The binder covers a patch on its target where a short helical stretch, with nonpolar side chains and a glutamate, lies beside a largely polar β-strand. The target is a UPF0033 domain-containing protein from Alphaproteobacteria, and the binder is a nanobody (VHH). Every structure and every judgement of binding here comes from prediction, and none has been measured.

Target sequence: MSEKTILDATGLKCPLPVLKLRKALEGLSIGEKIILHADDPVAPLDVEHFCKTAGHDLLNINQKENYVEFLISKN

Starting nanobody: QVQLQESGGGLVQPGGSLRLSCAASGFLSGNDLVYWVRQAPEKGLEWVSVIYGHGNKVVYADSVKGRFTVSRDNAKNTLYLQMNSLKPEDAAQYYCAKLGKGIRRSGTFVRGQGTQVTVSS

Here is the predicted structure of the unmutated complex.
Amino acid sequence: MSEKTILDATGLKCPLPVLKLRKALEGLSIGEKIILHADDPVAPLDVEHFCKTAGHDLLNINQKENYVEFLISKN
Amino acid sequence: QVQLQESGGGLVQPGGSLRLSCAASGFLSGNDLVYWVRQAPEKGLEWVSVIYGHGNKVVYADSVKGRFTVSRDNAKNTLYLQMNSLKPEDAAQYYCAKLGKGIRRSGTFVRGQGTQVTVSS
């Protein structure tokens, strides 16, 4: 069973990637991690803001060829 | 530690032009996302452009597309925002911002103090 879920939000525009991330995090236990992929130019700003305000850790932001990959840990 | 400093703002008439500068220390990381953003009174922060740290891709918000152009001078570690055909709705405090590695829990958003753009007759 996969230990990290990849949540594909490519093709979605704000606020949808963050809404999708929030819902997925509700299903995780504290300490579990999730990977989010998004290509909306606003998504990195929205994800950073959401993690900061919701108290989750944004552990890494990694540029890929056509999207950005975020590693988030639930707190 | 990365520091960003914006300059070049001022008062212009509608239809006029301004060129903003963003001088940065240490932001040439290939994994950093670099934005121009703006904030008008009574509004939240609005995204204007993003340059991916690989340097090959710039994306603009629809509201500025065709009027604003981002460029950079790698020798001076400086980004520019050329703003043409300015409209009253472009009036705002403009910031350059970097999103990348930083304190794990707090995220990595860094911006300068901004530069004011005012558009009026």

Residues are numbered sequentially along each chain, not by an antibody scheme. Each design is made from, and compared with, the working design, meaning the best-ranked sequence so far. Edits are always to the nanobody.

The first design, L33G, removes a CDR1 side chain that rests against the target's Pro44, Gln63 and Val68. Predicted binding is greatly reduced, and the starting sequence remains the working design. The variant has no reliable placement on the target. Leu33 probably fills the space between helix and strand, which glycine would leave empty.

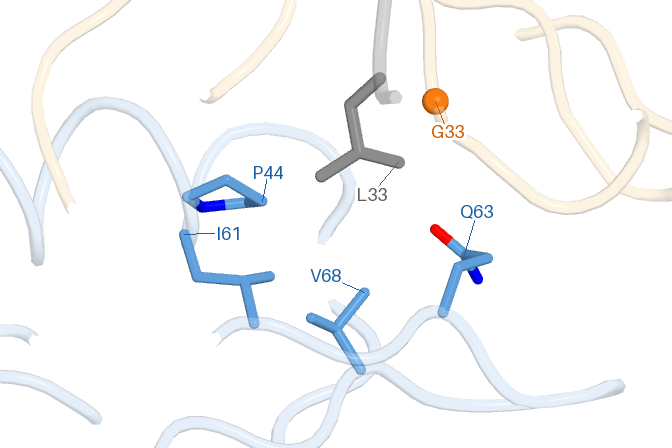
The L33G site, with the old residue in gray, the new one in orange, and target Pro44, Ile61, Gln63 and Val68 in blue. Each close-up shows one of several predicted models, with close polar atoms joined by dashes; a bond that most other predictions lack is treated as absent in the text.

N31S+L33N changes the same leucine together with Asn31, which hydrogen-bonds to the target backbone at Ile61 and Gln63. The pair ranks far worse, and no trustworthy complex emerges. Serine may be too short to reach the strand, and asparagine puts a polar amide where leucine offers a nonpolar surface, but the two effects cannot be separated.

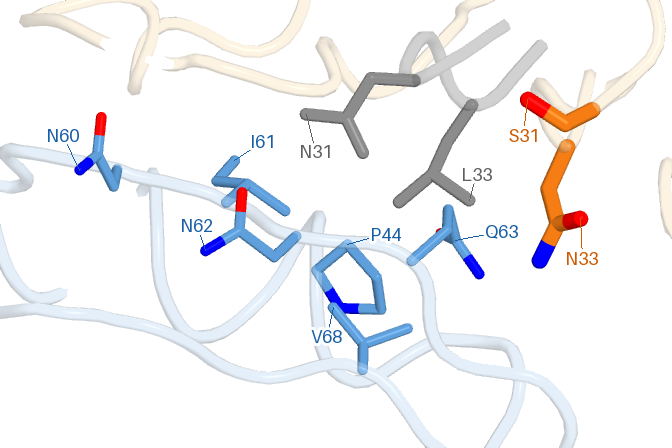
N31S+L33N beside target Pro44, Val68 and the stretch from Asn60 to Gln63.

In CDR2, V59Y enlarges a valine that lies against target Pro41. The edit is predicted to be neutral and is not kept. Tyrosine meets the same proline, while binder Tyr35 gains contact with target Pro44 and binder Gly30 loses its hydrogen bond to target Gln63. There seems to be room for a ring here, but no new partner for it.

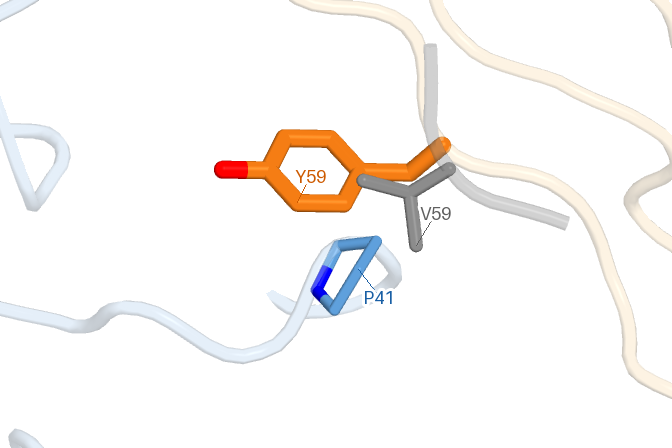
V59Y next to target Pro41.

G53A adds a methyl group to a CDR2 glycine whose backbone hydrogen-bonds to target Gln63. This design underperforms in silico. Its placement is too uncertain for contacts to be read, although the loop may need either the close approach or the backbone angles that glycine allows.

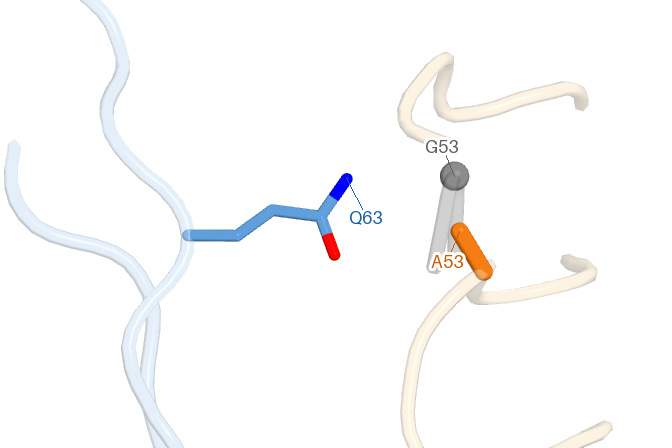
G53A near target Gln63, with the variant laid onto the working design's pose.

R104Y replaces a CDR3 arginine that only grazes target Leu58 and Leu59. Predicted binding is essentially unchanged, so arginine stays. The tyrosine finds no lasting contact with the target, which suggests that this position lies at the margin of the interface.

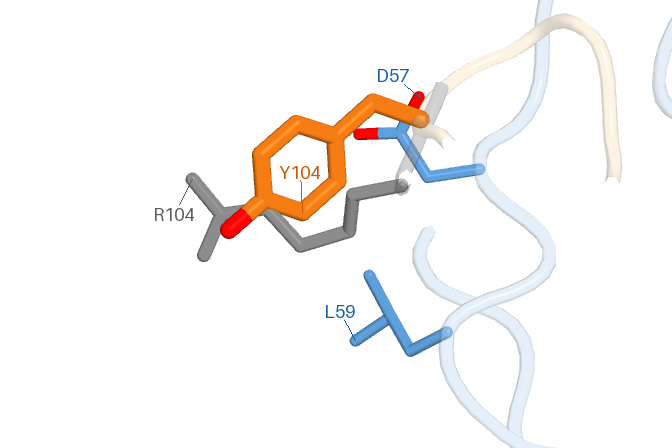
R104Y with target Asp57 and Leu59.

G30N+S106N edits two loops at once. In CDR1, Gly30 hydrogen-bonds through its backbone to target Gln63, and in CDR3, Ser106 brushes target Glu48 and Lys52. Predicted affinity rises, and this becomes the working design. Asn106 lies against target Leu59 and hydrogen-bonds to its backbone, whereas Asn30 makes only faint contact with Gln63, and binder Arg105 loses its salt bridge to target Asp57. The new bond to the strand is a plausible source of the gain, though neither edit is tested alone.

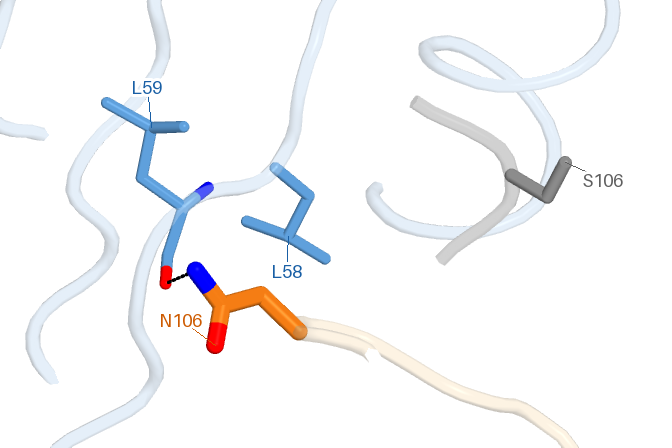
S106N beside target Leu58 and Leu59, with the previous binder laid onto the new pose.

L99F+F109L swaps two CDR3 side chains over the helix. Leu99 contacts target Pro44, Glu48 and Ile61, and Phe109 contacts target Leu45 and Glu48. The swap ranks about the same and is not carried forward. Phe99 keeps the old partners and adds Leu45, while Leu109 touches Leu45 alone. Binder Asn31 and Asp32 lose hydrogen bonds to the target strand, so gains in packing may be offset by losses in CDR1.

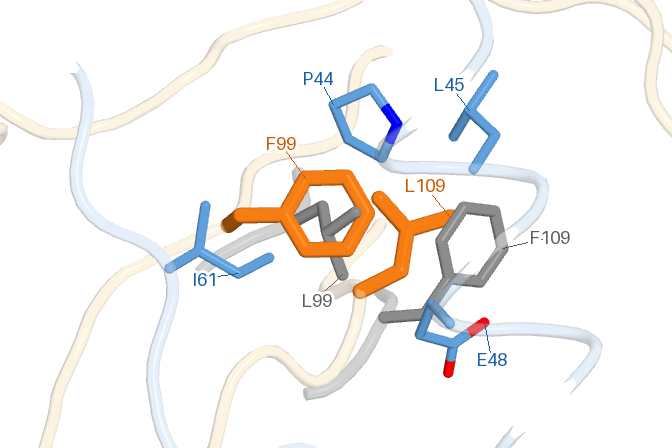
L99F+F109L against target Pro44, Leu45, Glu48 and Ile61.

L33W+Y52T enlarges Leu33, now against target Pro44 and Gln63, and shrinks CDR2's Tyr52, which also leans on Gln63. The combination is predicted to be deleterious. The nanobody shifts, with Trp33 meeting target Pro41 and Gln63 and Thr52 making no consistent contact. Binder Val50 and Thr108 pick up contacts, but Asn31 and Asp32 lose hydrogen bonds to the target strand. Tryptophan may be too bulky for the leucine's space, although the missing tyrosine could also contribute.

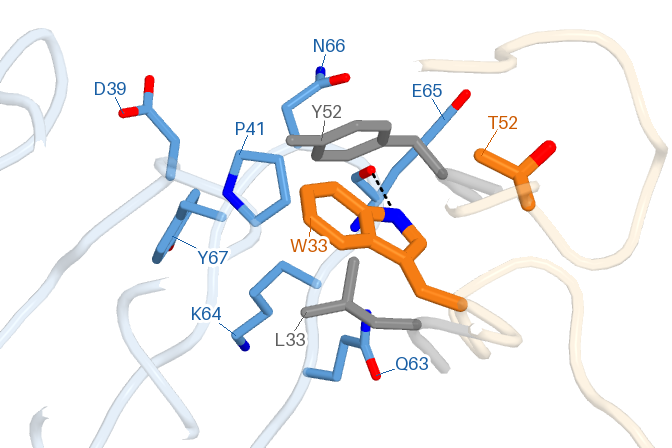
L33W+Y52T near target Pro41 and Gln63 to Tyr67, with the previous binder laid onto the new pose.

F109H puts a smaller, more polar ring in place of the phenylalanine on target Leu45 and Glu48. Predicted affinity falls. Histidine loses Leu45 and only skims Glu48, which suggests that this part of the helix is better covered by a nonpolar side chain than by a potential polar partner for the glutamate.

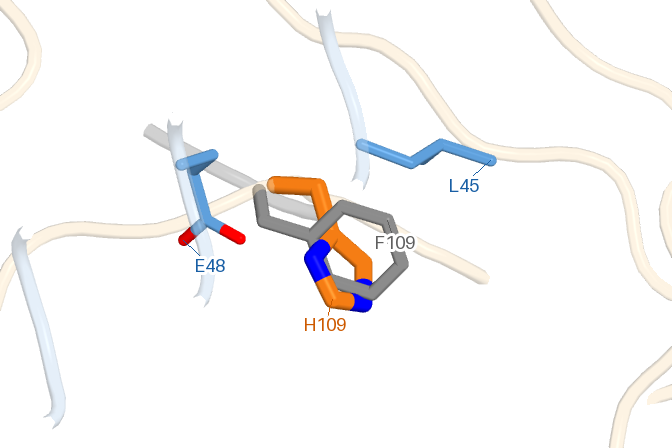
F109H beside target Leu45 and Glu48.

L33S+K101Q alters the leucine on target Pro44 and Gln63, along with a CDR3 lysine in light contact with target Leu59 and Asn60. The design ranks far worse and cannot be placed with confidence. The lysine's share is unknown, but the result fits the other designs that put a small or polar residue at position 33.

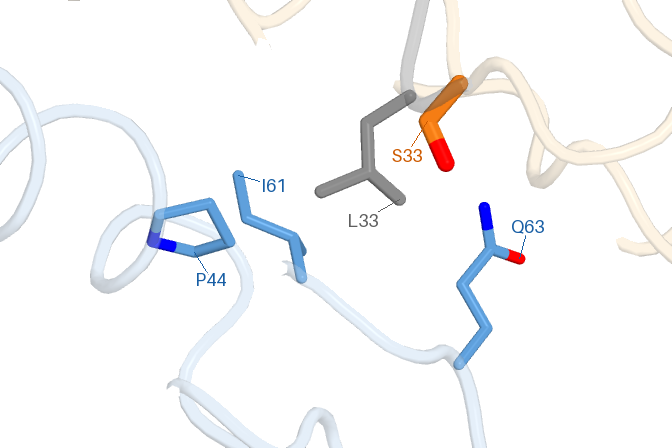
L33S with target Pro44, Ile61 and Gln63, the variant laid onto the working design's pose.

G100E gives a charged side chain to a CDR3 glycine that just reaches target Ile61. Predicted binding drops sharply, leaving no dependable pose. There may be little room for a side chain here, and burying a carboxylate against isoleucine would add to the cost.

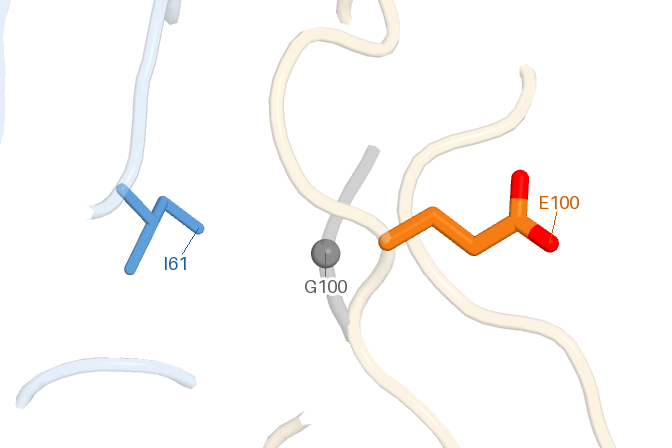
G100E next to target Ile61.

G53Q+G100F replaces both the glycine bonded to target Gln63 and the glycine near target Ile61. Together the edits are predicted to be strongly deleterious, and the complex is again uncertain. Neither can be blamed alone, but each position has already fared worse with a chemically different replacement, so crowding or backbone strain is a likely common cause.

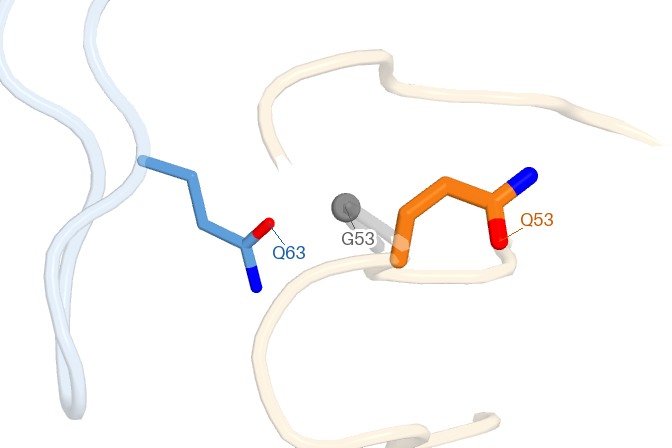
G53Q next to target Gln63.

V50F places an aromatic ring at the start of CDR2, where valine makes marginal contact with target Pro41. It underperforms by a wide margin in silico. No clear binding arrangement is found, perhaps because the ring crowds the surface that receives the proline.

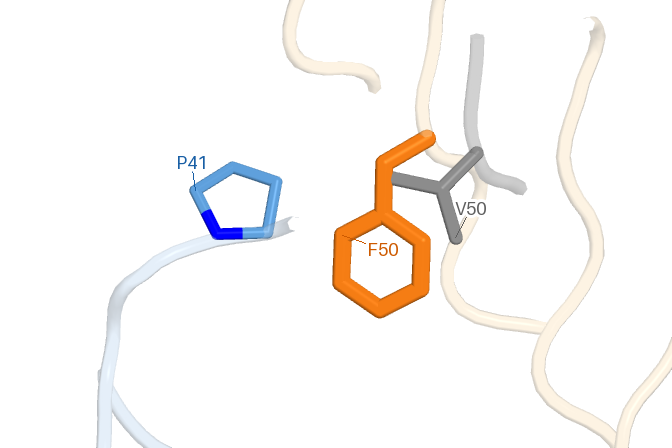
V50F beside target Pro41.

D32Y changes a CDR1 aspartate whose backbone hydrogen-bonds to target Gln63. Predicted binding is reduced. Tyr32 hardly reaches Gln63, and its neighbour Asn31 loses its bonds to the target backbone at Ile61 and Gln63, although binder Lys101 gains contact with target Asn60. The aspartate may help to hold CDR1 in the shape those bonds require.

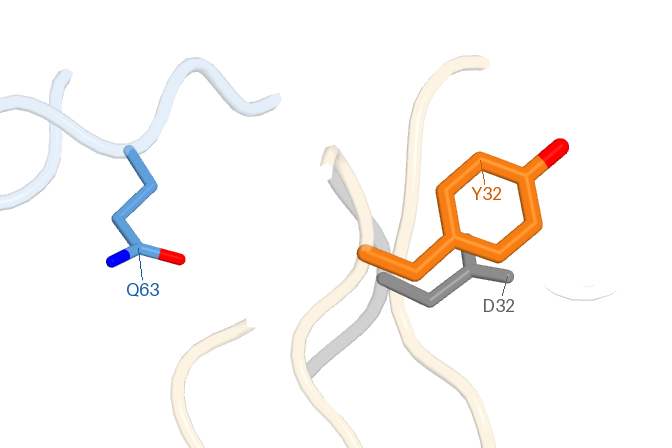
D32Y with target Gln63.

G107V adds a branched side chain to a CDR3 glycine that lightly touches target Glu48 and Leu58. Predicted binding is greatly improved, and the edit joins G30N+S106N in the working design. Val107 forms a backbone-to-backbone hydrogen bond with target Leu58 and nestles against Leu58, Asn60 and Ile61. Nearby, binder Lys101 meets target Asn60, binder Asn106 hydrogen-bonds to target Asp57, and the backbone of binder Phe109 bonds to target Glu48. Valine favours an extended backbone, so it probably aligns the loop with the strand edge while adding nonpolar contact.

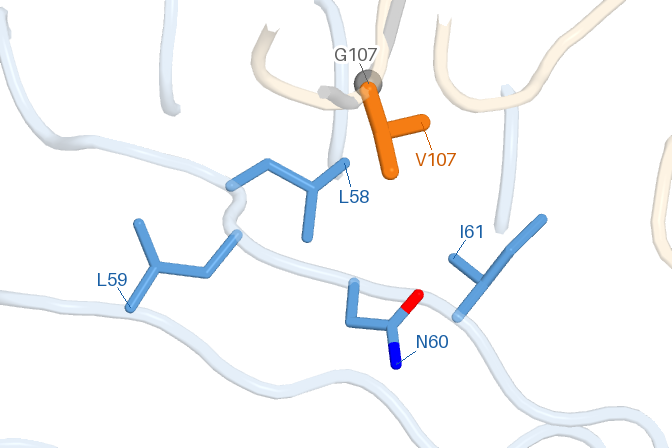
G107V along target Leu58, Leu59, Asn60 and Ile61.

F109L is now made on its own, replacing the ring that covers target Leu45 and Glu48. It outperforms the working design in silico and is carried forward. Leucine keeps both contacts and the backbone bond to Glu48, while binder Leu99 loses contact with Leu45. These contacts do not explain the gain. The earlier, neutral design containing F109L also had L99F and lacked Val107, so the benefit may depend on its surroundings.

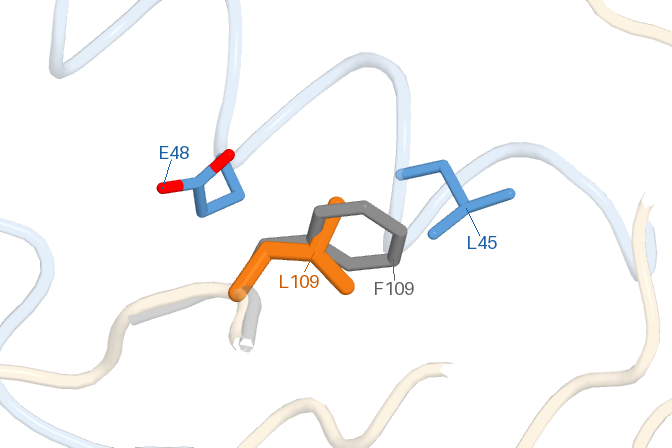
F109L against target Leu45 and Glu48.

N30L+Y52N replaces Asn30, whose backbone now bonds to target Gln63, and Tyr52, now in loose contact with target Pro41, Gln63 and Val68. Predicted affinity falls steeply, and the working design stands. Asn52 rests on Gln63, but Leu30 has no stable partner. Binder Asn31 loses its bond to target Ile61, and binder Gly53 its bond to Gln63. The pair seems to loosen the network around that glutamine, though the share of each edit is unknown.

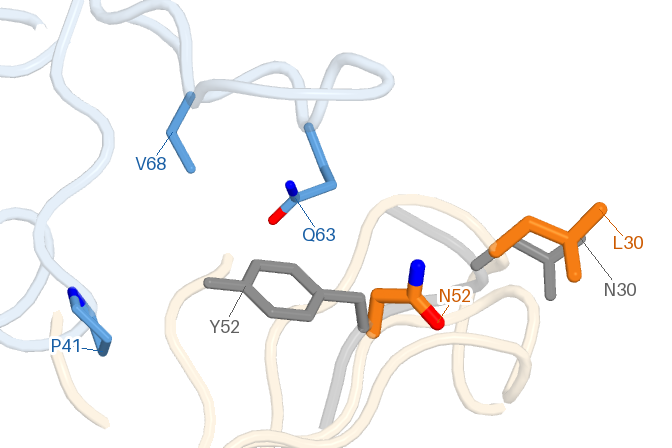
N30L+Y52N with target Pro41, Gln63 and Val68.

The best design overall carries G30N+S106N+G107V+F109L. It ranks far better than the start, and its interface is predicted with confidence.

Final nanobody: QVQLQESGGGLVQPGGSLRLSCAASGFLSNNDLVYWVRQAPEKGLEWVSVIYGHGNKVVYADSVKGRFTVSRDNAKNTLYLQMNSLKPEDAAQYYCAKLGKGIRRNVTLVRGQGTQVTVSS

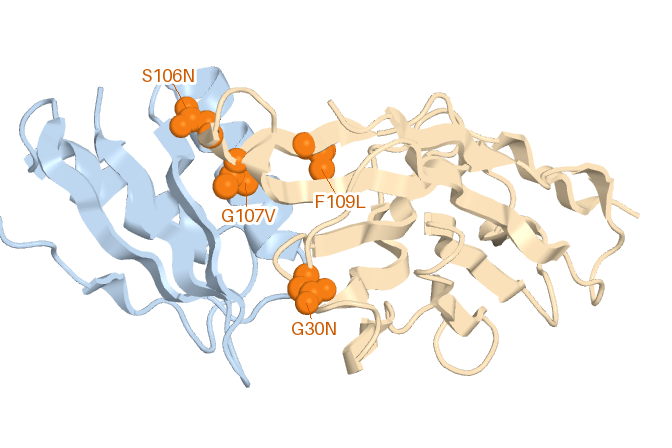
The whole final complex, with the target in pale blue, the binder in pale orange, and the side chains that differ from the start as orange spheres.

The predictions favour a binder that hydrogen-bonds along the target's strand while covering the adjacent helix with nonpolar side chains. At one end of the strand, target Gln63 bonds to the backbones of binder residues 30, 31, 32 and 53, and the side chain of Asn31 reaches the backbone of target Ile61. At the other end, the preferred arrangement has a β-branched valine at binder position 107 pairing with target Leu58, the largest predicted gain from a single edit, and a polar Asn106 beside target Asp57.

Over the helix, medium-sized aliphatic residues do well: binder Leu33 and Leu99 on target Pro44, and binder Leu109 on target Leu45 and Glu48. Binder Tyr35 and Trp47 complete the surface around target Pro41, though neither is varied. Tyrosine at binder position 59 or 104 brings no predicted benefit.

The predictions argue against side chains on binder Gly53 or Gly100, a bulky ring at position 50, tyrosine in place of Asp32, and histidine at 109. Every design that replaces Leu33 or Tyr52 also ranks worse, although Tyr52 is only changed alongside other edits. They favour keeping those residues, and with them the loop shapes that present the binder's backbone to the target's strand.